Designing a nanobody against a plant CMP/dCMP-type deaminase

How does a protein grip a surface where charged and greasy groups lie side by side? This site on a CMP/dCMP-type deaminase domain-containing protein from flowering plants mixes aspartates and lysines with leucines and isoleucines, across helices, loops and a stretch of strand. A binder must cover the hydrocarbon while replacing the water it strips from the polar groups.

The target sequence is: MSSDELEGSRDCHTFMKRAIEEAKTALERLEVPVGCVIVKDGKVIASGSNRTNETRNATRHAEMEAIDTLLLLWQKDGLSQSDVAKIFSECVLYVTCEPCIMCAAALSYVSLFQMFYERGNPNAPKPHRAVVQL

The starting nanobody is: QVQLVESGGGLVQAGGSLRLSCAASGFIDDYSPMRWYRQAPGKEREWVAAIIEFLGKAYYADSVKGRFTISRDNAKNTVYLQMNSLKPEDTAVYYCNVAQLNENYEWDDYWGQGTQVTVSA

The two are predicted to dock like this:
């Protein structure tokens, strides 16, 4: 096993470890302990943690918080939906829990197709080929 | 850390042209927006134009579309704003800005000190 392969495997676990740290911060805020990071070119570019209780909004899952951070960043410069989708299509989501139906639909809508999750979610849609459980 | 230095401002008659430059130091990701803003006396700072290297695309406020062109020279790490058909309403301090991710996974805005553009009637 080459050092590059070991380094690549460690990078995947490093990103999941950082998603877990976001989940721990959600737990400290008495939220469901779900966290995520969005990665592009081997670099974390956004993170999110569950904020459903804090915001009193069922849609404020970790994935939605991370997506909205990037949407806010790019949309104020006038990027179109297709421009944003082009960027997201080269990103990878690492999330501690399999995305629910709502989050999976939002991820598809913005073209964030590559994802890894730690635990399955009974409220998730049936798996499709772009989704990989770690 | 990103540092930005603008140049190229000055006094010009209506209908004239100027080219502003923004020299950047430090690393800038190719998906980071590089932008121009302006602030006229007594008004809020307003967005003028942006360029994102990864997309190869430039974006403009309606008020400058067709007259201004933003571009980037990657070898010099420099962003330009070519301003044509200038009007007195374009009089402002022009600021260069970069949105860049810091070590804490937060997007920071980095600003230059600005360069004055004055368009006489």
């Amino acid at each position: 096993m080459s050092s590059d392969e070991l380094e690549g495997s460690r990078d995947c676990h490093t990103f999941m470890k950082r998603a877990i740290e976001e989940a721990k911060t959600a737990l400290e805020r008495l939220e469901v302990p779900v966290g995520c990071v969005i990665v592009k070119d081997g670099k974390v570019i956004a993170s999110g943690s569950n904020r459903t209780n804090e915001t009193r909004n069922a849609t404020r899952h970790a994935e939605m918080e991370a997506i909205d951070t990037l949407l806010l960043l790019w949309q104020k410069d006038g990027l179109s939906q297709s421009d944003v989708a082009k960027i997201f299509s080269e990103c990878v989501l690492y999330v501690t829990c399999e995305p629910c139906i709502m989050c999976a639909a939002a991820l598809s809508y913005v073209s964030l197709f590559q994802m890894f999750y730690e635990r399955g979610n009974p409220n998730a849609p049936k798996p499709h080929r772009a989704v990989v459980q770690l | 850390q990103v540092q930005l230095v603008e140049s190229g401002g000055g006094l010009v008659q209506a209908g004239g042209s100027l080219r502003l430059s923004c020299a950047a130091s430090g690393f800038i990701d190719d998906y980071s927006p590089m932008r121009w803003y302006r602030q006229a006396p007594g008004k809020e700072r307003e967005w003028v134009a942006a360029i994102i290297e990864f997309l190869g695309k430039a974006y403009y406020a309606d008020s400058v579309k067709g007259r201004f062109t933003i571009s980037r020279d990657n070898a010099k790490n420099t962003v330009y704003l070519q301003m044509n058909s200038l009007k007195p309403e374009d009089t402002a301090v022009y600021y260069c800005n970069v949105a860049q991710l810091n070590e804490n996974y937060e997007w920071d805005d980095y600003w230059g000190q600005g360069t004055q553009v004055t368009v006489s009637a």

Residues are numbered sequentially along each chain, not by an antibody scheme. All structures and outcomes here come from computation, and none from experiment.

At the start, the binder's R35, W47 and A50 gather around target D77, while its K57 and Y59 meet target D83. Binder Y31 in CDR1, with L101, Y105 and W107 in CDR3, lies along the target strand around I45. Each design is compared with the incumbent, the best design so far.

What happens with I52Y in CDR2 + N104H in CDR3? Predicted affinity increases. Binder I52 touches only target L79, whereas Y52 also lies against W74 and D77 and donates a hydrogen bond to D77. Tyrosine plausibly suits this spot by offering a ring to the hydrophobic residues and a hydroxyl to the acid. H104 only grazes target E22 and S47, where the asparagine has no steady contact.

Elsewhere, binder Y31 gains a hydrogen bond to target D41 and contact with K43, and binder D30 is no longer close to the like charge of D41. Binder F54 and L55 lose touch with target E90 and L79, respectively. The credit cannot be divided between the mutations, and both are carried forward in the new incumbent.

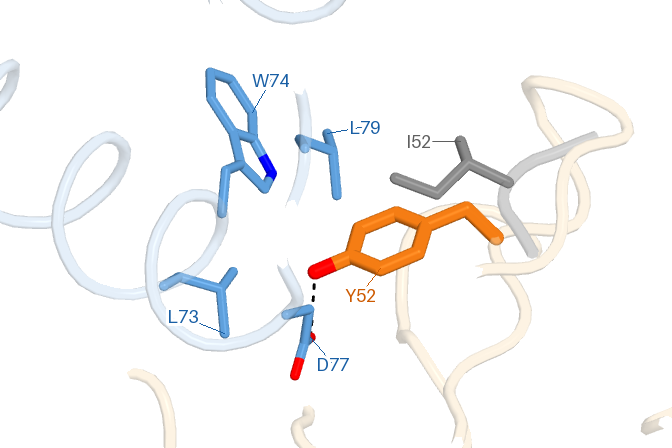
I52Y beside target L73, W74, D77 and L79, with the old side chain gray, the new one orange and target residues blue. Dashes in these pictures mark polar contacts in a single prediction; a bond that most other predictions lack is treated as absent in the text.

How does Y59D in CDR2 + Y105M in CDR3 fare? It is a far poorer predicted binder, with no reliable placement on the target. In the incumbent, binder Y59 rests on target G78, L79 and D83 and hydrogen-bonds to D83, while Y105 covers target R18, V44 and S47 and hydrogen-bonds to R18. Aspartate would bring a negative charge toward D83, and methionine has neither ring nor hydroxyl, though these explanations remain inferences.

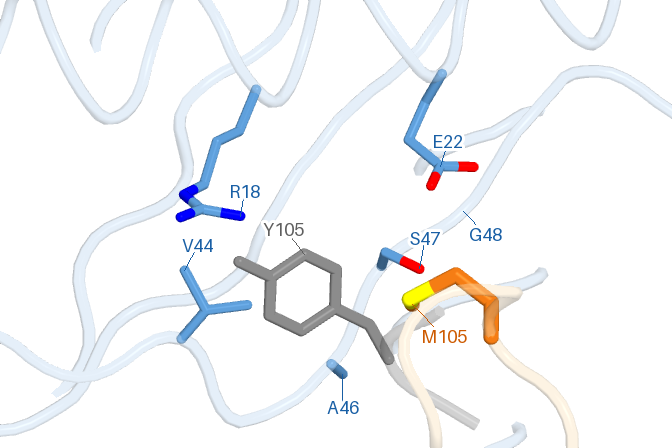
Y105M laid onto the earlier design's pose, near target R18, E22, V44 and S47.

What about A58T in CDR2 + E106R in CDR3? The pair is predicted to boost binding. Neither position touches the target steadily, before or after, so the contacts do not explain the gain. An effect on loop shape or overall charge is possible. Both mutations join the incumbent, in which binder Y105 still rests on target R18 but shows no hydrogen bond to it.

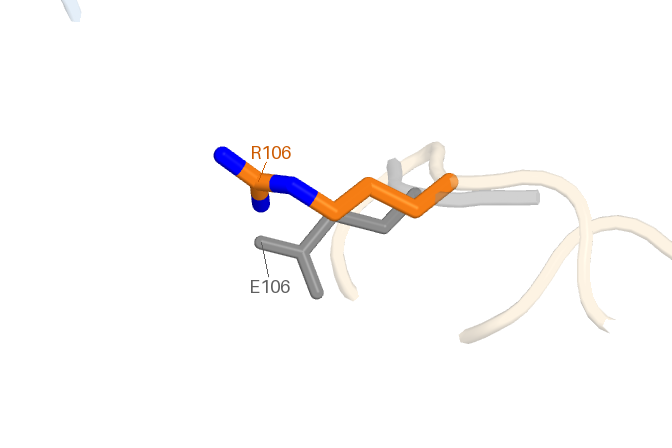
E106R, with no target residue close enough to be drawn.

What follows from D29E in CDR1 + Y59W in CDR2? Predicted affinity decreases sharply. The longer E29 forms a salt bridge with target K43, which D29 only brushes in the incumbent. W59 keeps contact with target L79 and hydrogen-bonds to the backbone of G78, but loses the tyrosine's packing and hydrogen bond with D83. This suggests that a large aromatic ring is not enough at 59, and that an exposed salt bridge elsewhere may be poor compensation.

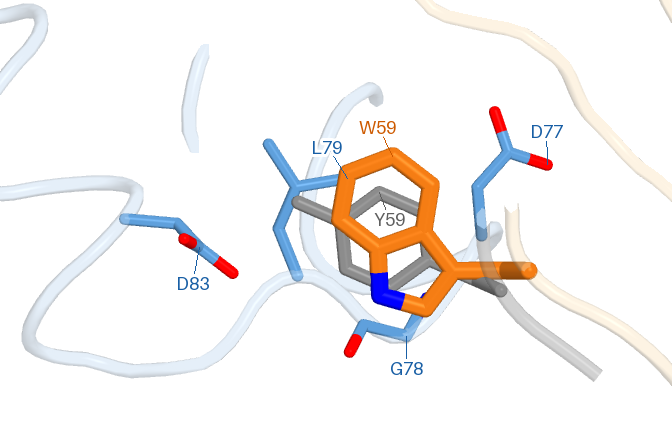
Y59W with target D77, G78, L79 and D83.

How does CDR3 respond to L101N + Y105G? These mutations are expected to hurt binding. Binder L101 rests on target I45; N101 keeps that contact, adds K43 and hydrogen-bonds to the I45 backbone. G105 merely skims the strand, giving up the tyrosine's cover of target R18, V44 and S47. The backbone of binder E103 gains a hydrogen bond to target R18, and that of H104 gains one to S47. These new bonds may soften the loss of hydrophobic surface without fully repaying it.

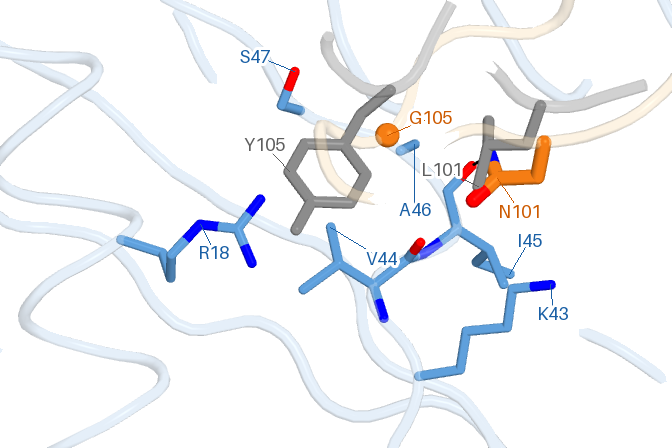
L101N + Y105G with target R18 and the strand from K43 to S47.

Where does L55A in CDR2 + L101Y in CDR3 lead? It is predicted to diminish binding greatly, and the modelled complex is too uncertain to read. In the incumbent, binder L55 meets target I87 and L101 meets target I45, both simple hydrocarbon pairings. Alanine may be too short for the first and tyrosine too bulky for the second, but either change could be responsible.

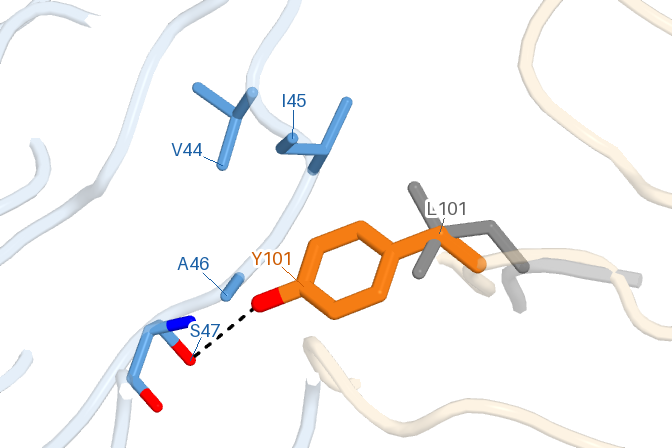
L101Y near target V44, I45, A46 and S47.

What is the effect of Y31K in CDR1 + Y59L in CDR2? The design is a poorer predicted binder. Binder Y31 lies against target K40, D41 and K43 and hydrogen-bonds to D41. K31 makes a salt bridge to D41 and still touches K40, but loses K43 and brings a positive charge into a lysine-rich patch. L59 sits on target D77 and L79, with no hydroxyl for D83, and binder L55 regains target L79. The loss of either tyrosine's blend of packing and hydrogen bonding could account for the decline.

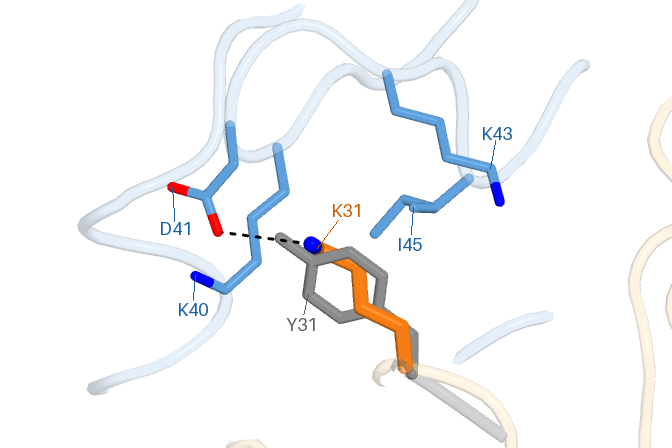
Y31K among target K40, D41, K43 and I45.

What comes of Y52F in CDR2 + Y105I in CDR3? Predicted affinity decreases by a wide margin. F52 keeps the tyrosine's contacts with target W74, D77 and L79 but cannot hydrogen-bond to D77, which may leave that acid covered and less well satisfied. I105 still touches target R18, V44 and S47 and adds A46, although a branched chain presents a different shape from a flat ring. The result is consistent with a role for the hydroxyl at 52, without isolating it.

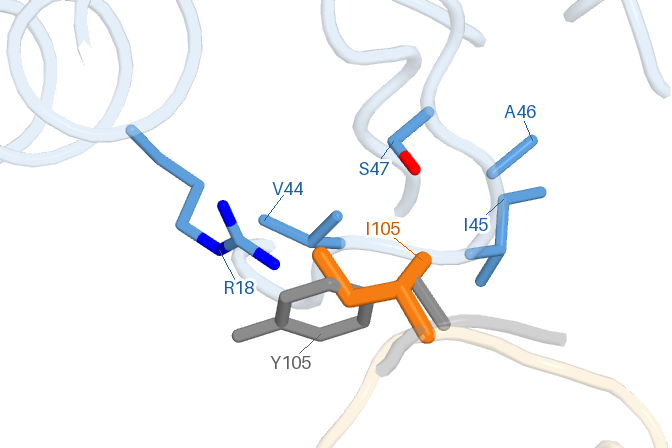
Y105I with target R18 and the strand from V44 to S47.

How does Y59S in CDR2 + L101V in CDR3 compare? The pair is expected to hurt binding badly. S59 touches target G78 and hydrogen-bonds to the D77 backbone, but no longer reaches L79 or D83. V101 only grazes target K43, V44 and I45, where leucine sits firmly on I45. Framework residue W47 of the binder also loses its hydrogen bond to target D77. Each replacement keeps some of the original chemistry but seems to lack the reach.

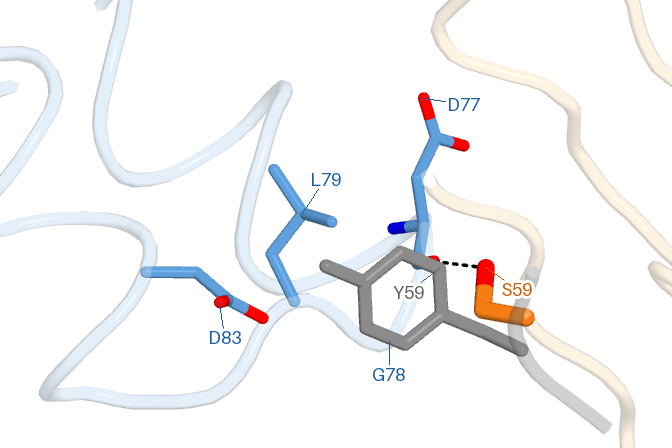
Y59S beside target D77, G78, L79 and D83.

What does R35L in CDR1 + K57N in CDR2 do? It is predicted to diminish binding severely, and no dependable binding arrangement emerges. The incumbent has salt bridges from binder R35 to target D77 and from binder K57 to target D83. Both replacements are shorter and uncharged, so these acids would lose their positive partners. That is a likely cause, though the importance of each bridge alone is unknown.

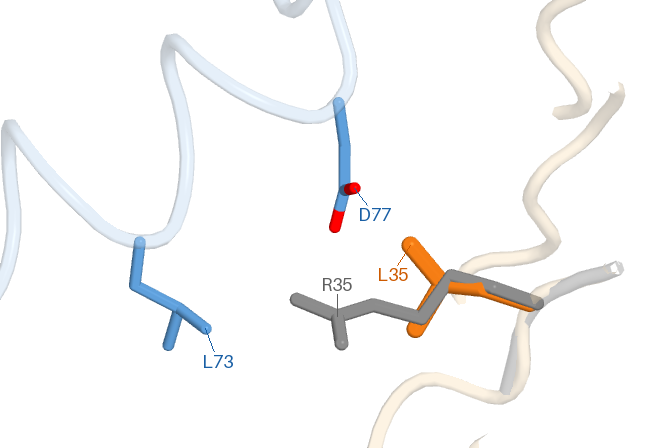
R35L laid onto the earlier design's pose, near target L73 and D77.

And P33E in CDR1 + Y59N in CDR2? This is a much poorer predicted binder, whose position on the target is unresolved. Binder P33 has only glancing contact with target L73 and D77, but glutamate there could repel D77, and removing proline could loosen the loop. Asparagine at 59 can form hydrogen bonds, yet is probably too short to span target G78, L79 and D83 as tyrosine does.

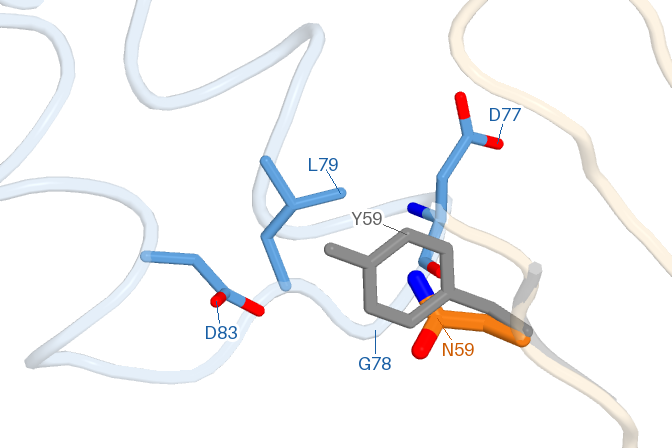
Y59N laid onto the earlier design's pose, beside target D77, G78, L79 and D83.

What results from A50D in CDR2 + Y105T in CDR3? Predicted affinity decreases steeply. Like the alanine it replaces, D50 sits against target D77, but now two negative charges are close together. Binder R35 loses its packing against D77 and binder W47 loses its hydrogen bond, suggesting that repulsion disturbs the whole cluster. T105 hydrogen-bonds to target R18 and touches A46 and S47, but gives up the tyrosine's packing on R18 and V44, which may add to the cost.

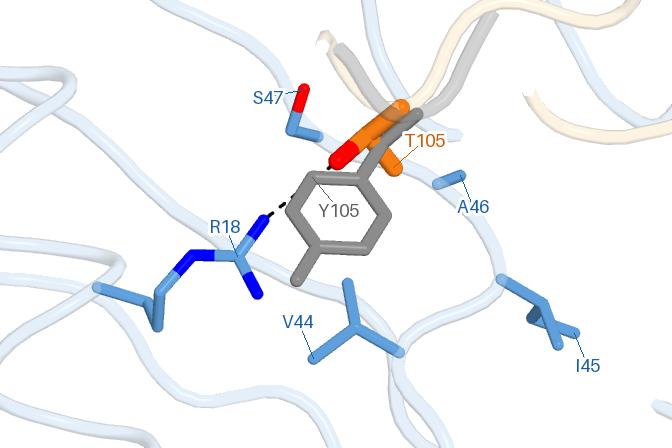
Y105T with target R18 and the strand from V44 to S47.

How does the interface take Y31F in CDR1 + F54L in CDR2? The combination is expected to hurt binding considerably. Without a hydroxyl, F31 loses the bond to target D41 and rests on I45 instead of K40, D41 and K43. Binder F54 lies against target K40 and I87, whereas L54 just brushes K40. Although both mutations look conservative, the hydroxyl at 31 may hold its ring in place, and the ring at 54 may be needed to span its neighbours.

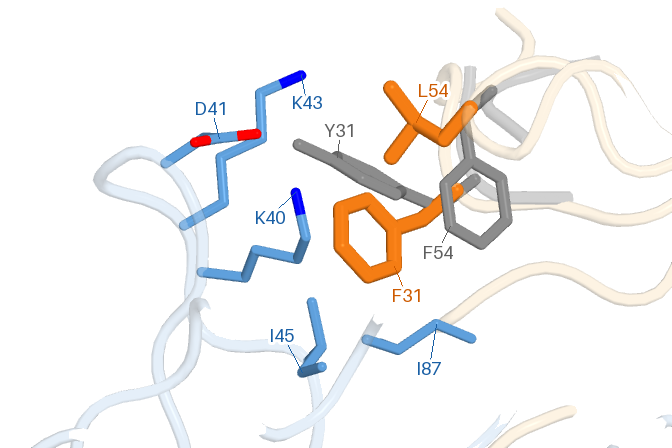
Y31F + F54L with target K40, D41, K43, I45 and I87.

What if CDR1 carries Y31H + P33T? The mutations are predicted to diminish binding substantially. H31 preserves the hydrogen bond to target D41 and touches D41 and I45, but loses the tyrosine's contact with K40 and K43. T33 only grazes target D77, much as proline does. The bond to D41 may therefore be insufficient without a ring against the lysines, although a change in loop shape could also contribute.

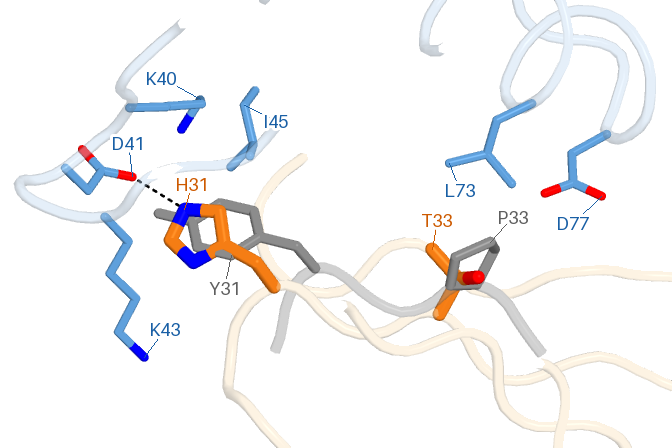
Y31H + P33T with target K40, D41, K43, I45, L73 and D77.

What is the outcome of D29S in CDR1 + F54S in CDR2? Predicted affinity decreases. Neither serine holds a steady contact, though binder P33 settles onto target L73. Since D29 only brushes target K43, the likelier cost is the loss of F54 from target K40 and I87. The decline is milder than in the design containing F54L, but the accompanying mutations differ, so serine and leucine cannot be ranked.

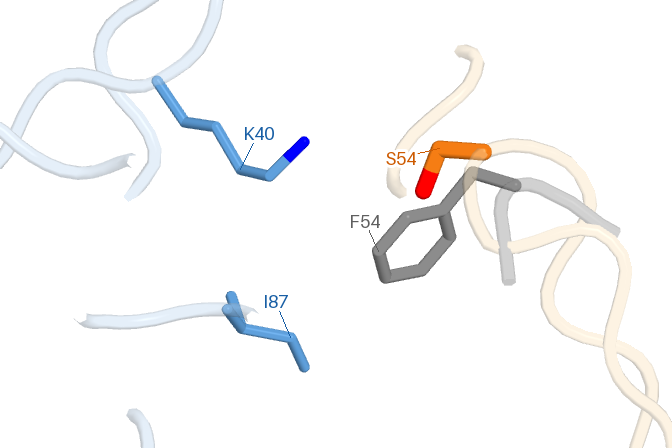
F54S near target K40 and I87.

What happens with Y31D in CDR1 + Y59R in CDR2? The result is a far poorer predicted binder. D31 forms salt bridges with target K40 and K43 but gives up the tyrosine's packing and its bond to D41. R59 touches target L79 and hydrogen-bonds to the G78 backbone, yet does not pair with D83. Binder Y52 loses target W74, while binder P33 and R35 gain contact with target L73, and binder L55 with target L79. Complementary charge appears to be no substitute for the fit of the tyrosines.

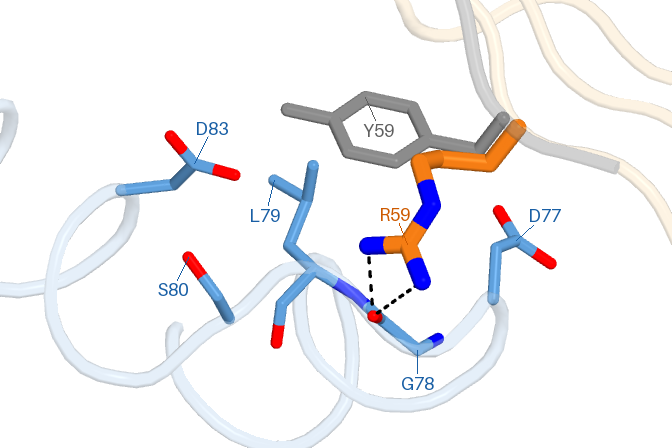
Y59R with target D77, G78, L79, S80 and D83.

How does A50Y in CDR2 + L101I in CDR3 perform? It is expected to hurt binding greatly, and the model offers no trustworthy placement. Binder A50 sits directly against target D77, close to other binder side chains, so a tyrosine may not fit. Isoleucine at 101 retains leucine's greasiness but branches nearer the backbone, which could alter its fit on target I45. Crowding at 50 is plausible but unproven.

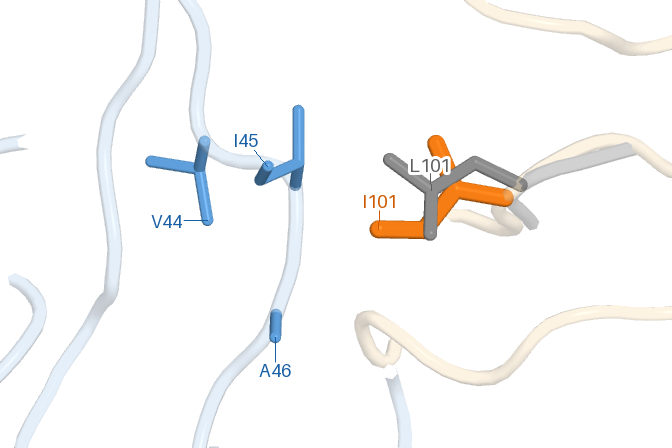
L101I near target V44, I45 and A46.

The best design overall carries I52Y + A58T + N104H + E106R. It is a far better predicted binder than the starting nanobody, and its interface is modelled with confidence.

Its sequence is: QVQLVESGGGLVQAGGSLRLSCAASGFIDDYSPMRWYRQAPGKEREWVAAIYEFLGKTYYADSVKGRFTISRDNAKNTVYLQMNSLKPEDTAVYYCNVAQLNEHYRWDDYWGQGTQVTVSA

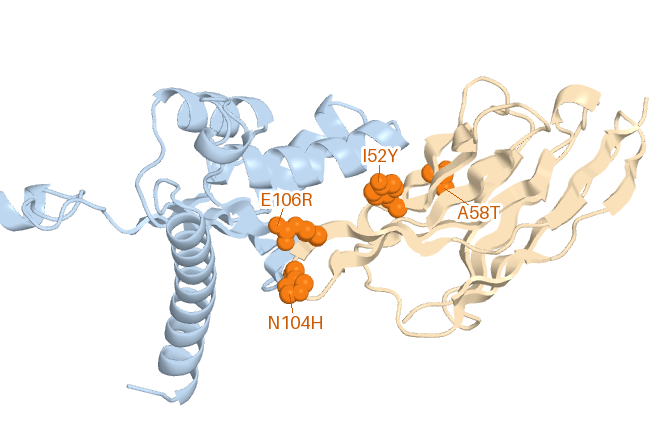
The final complex, with the target pale blue, the binder pale orange and side chains that differ from the start as orange spheres.

What does this target want from a binder? Because the mutations come in pairs, single-position preferences are inferences. Around target D77, the predictions favor a positive R35, hydrogen-bond donors in W47 and Y52, and a small, neutral A50. At target D83 they favor K57 for charge and Y59 for combined packing and hydrogen bonding; every design that replaces Y59 has lower predicted affinity.

Along the target strand and its neighbouring loop, the predictions favor Y31 against K40, D41 and K43, L101 on I45, and Y105 over V44, S47 and nearby R18. Binder F54 and L55 supply hydrophobic cover for target I87. The unmutated W107 bonds to the backbone of target I45 and rests on L73. T58, H104 and R106 belong to the favored design, though they have no clear role in contact.

The predictions argue against acids near target D77 or D83, against removing their positive partners, against bulk at binder position 50, and against trading well-seated rings for small side chains or extra salt bridges. Above all, they favor tyrosines that cover this mixed surface, with hydroxyls placed to meet its aspartates.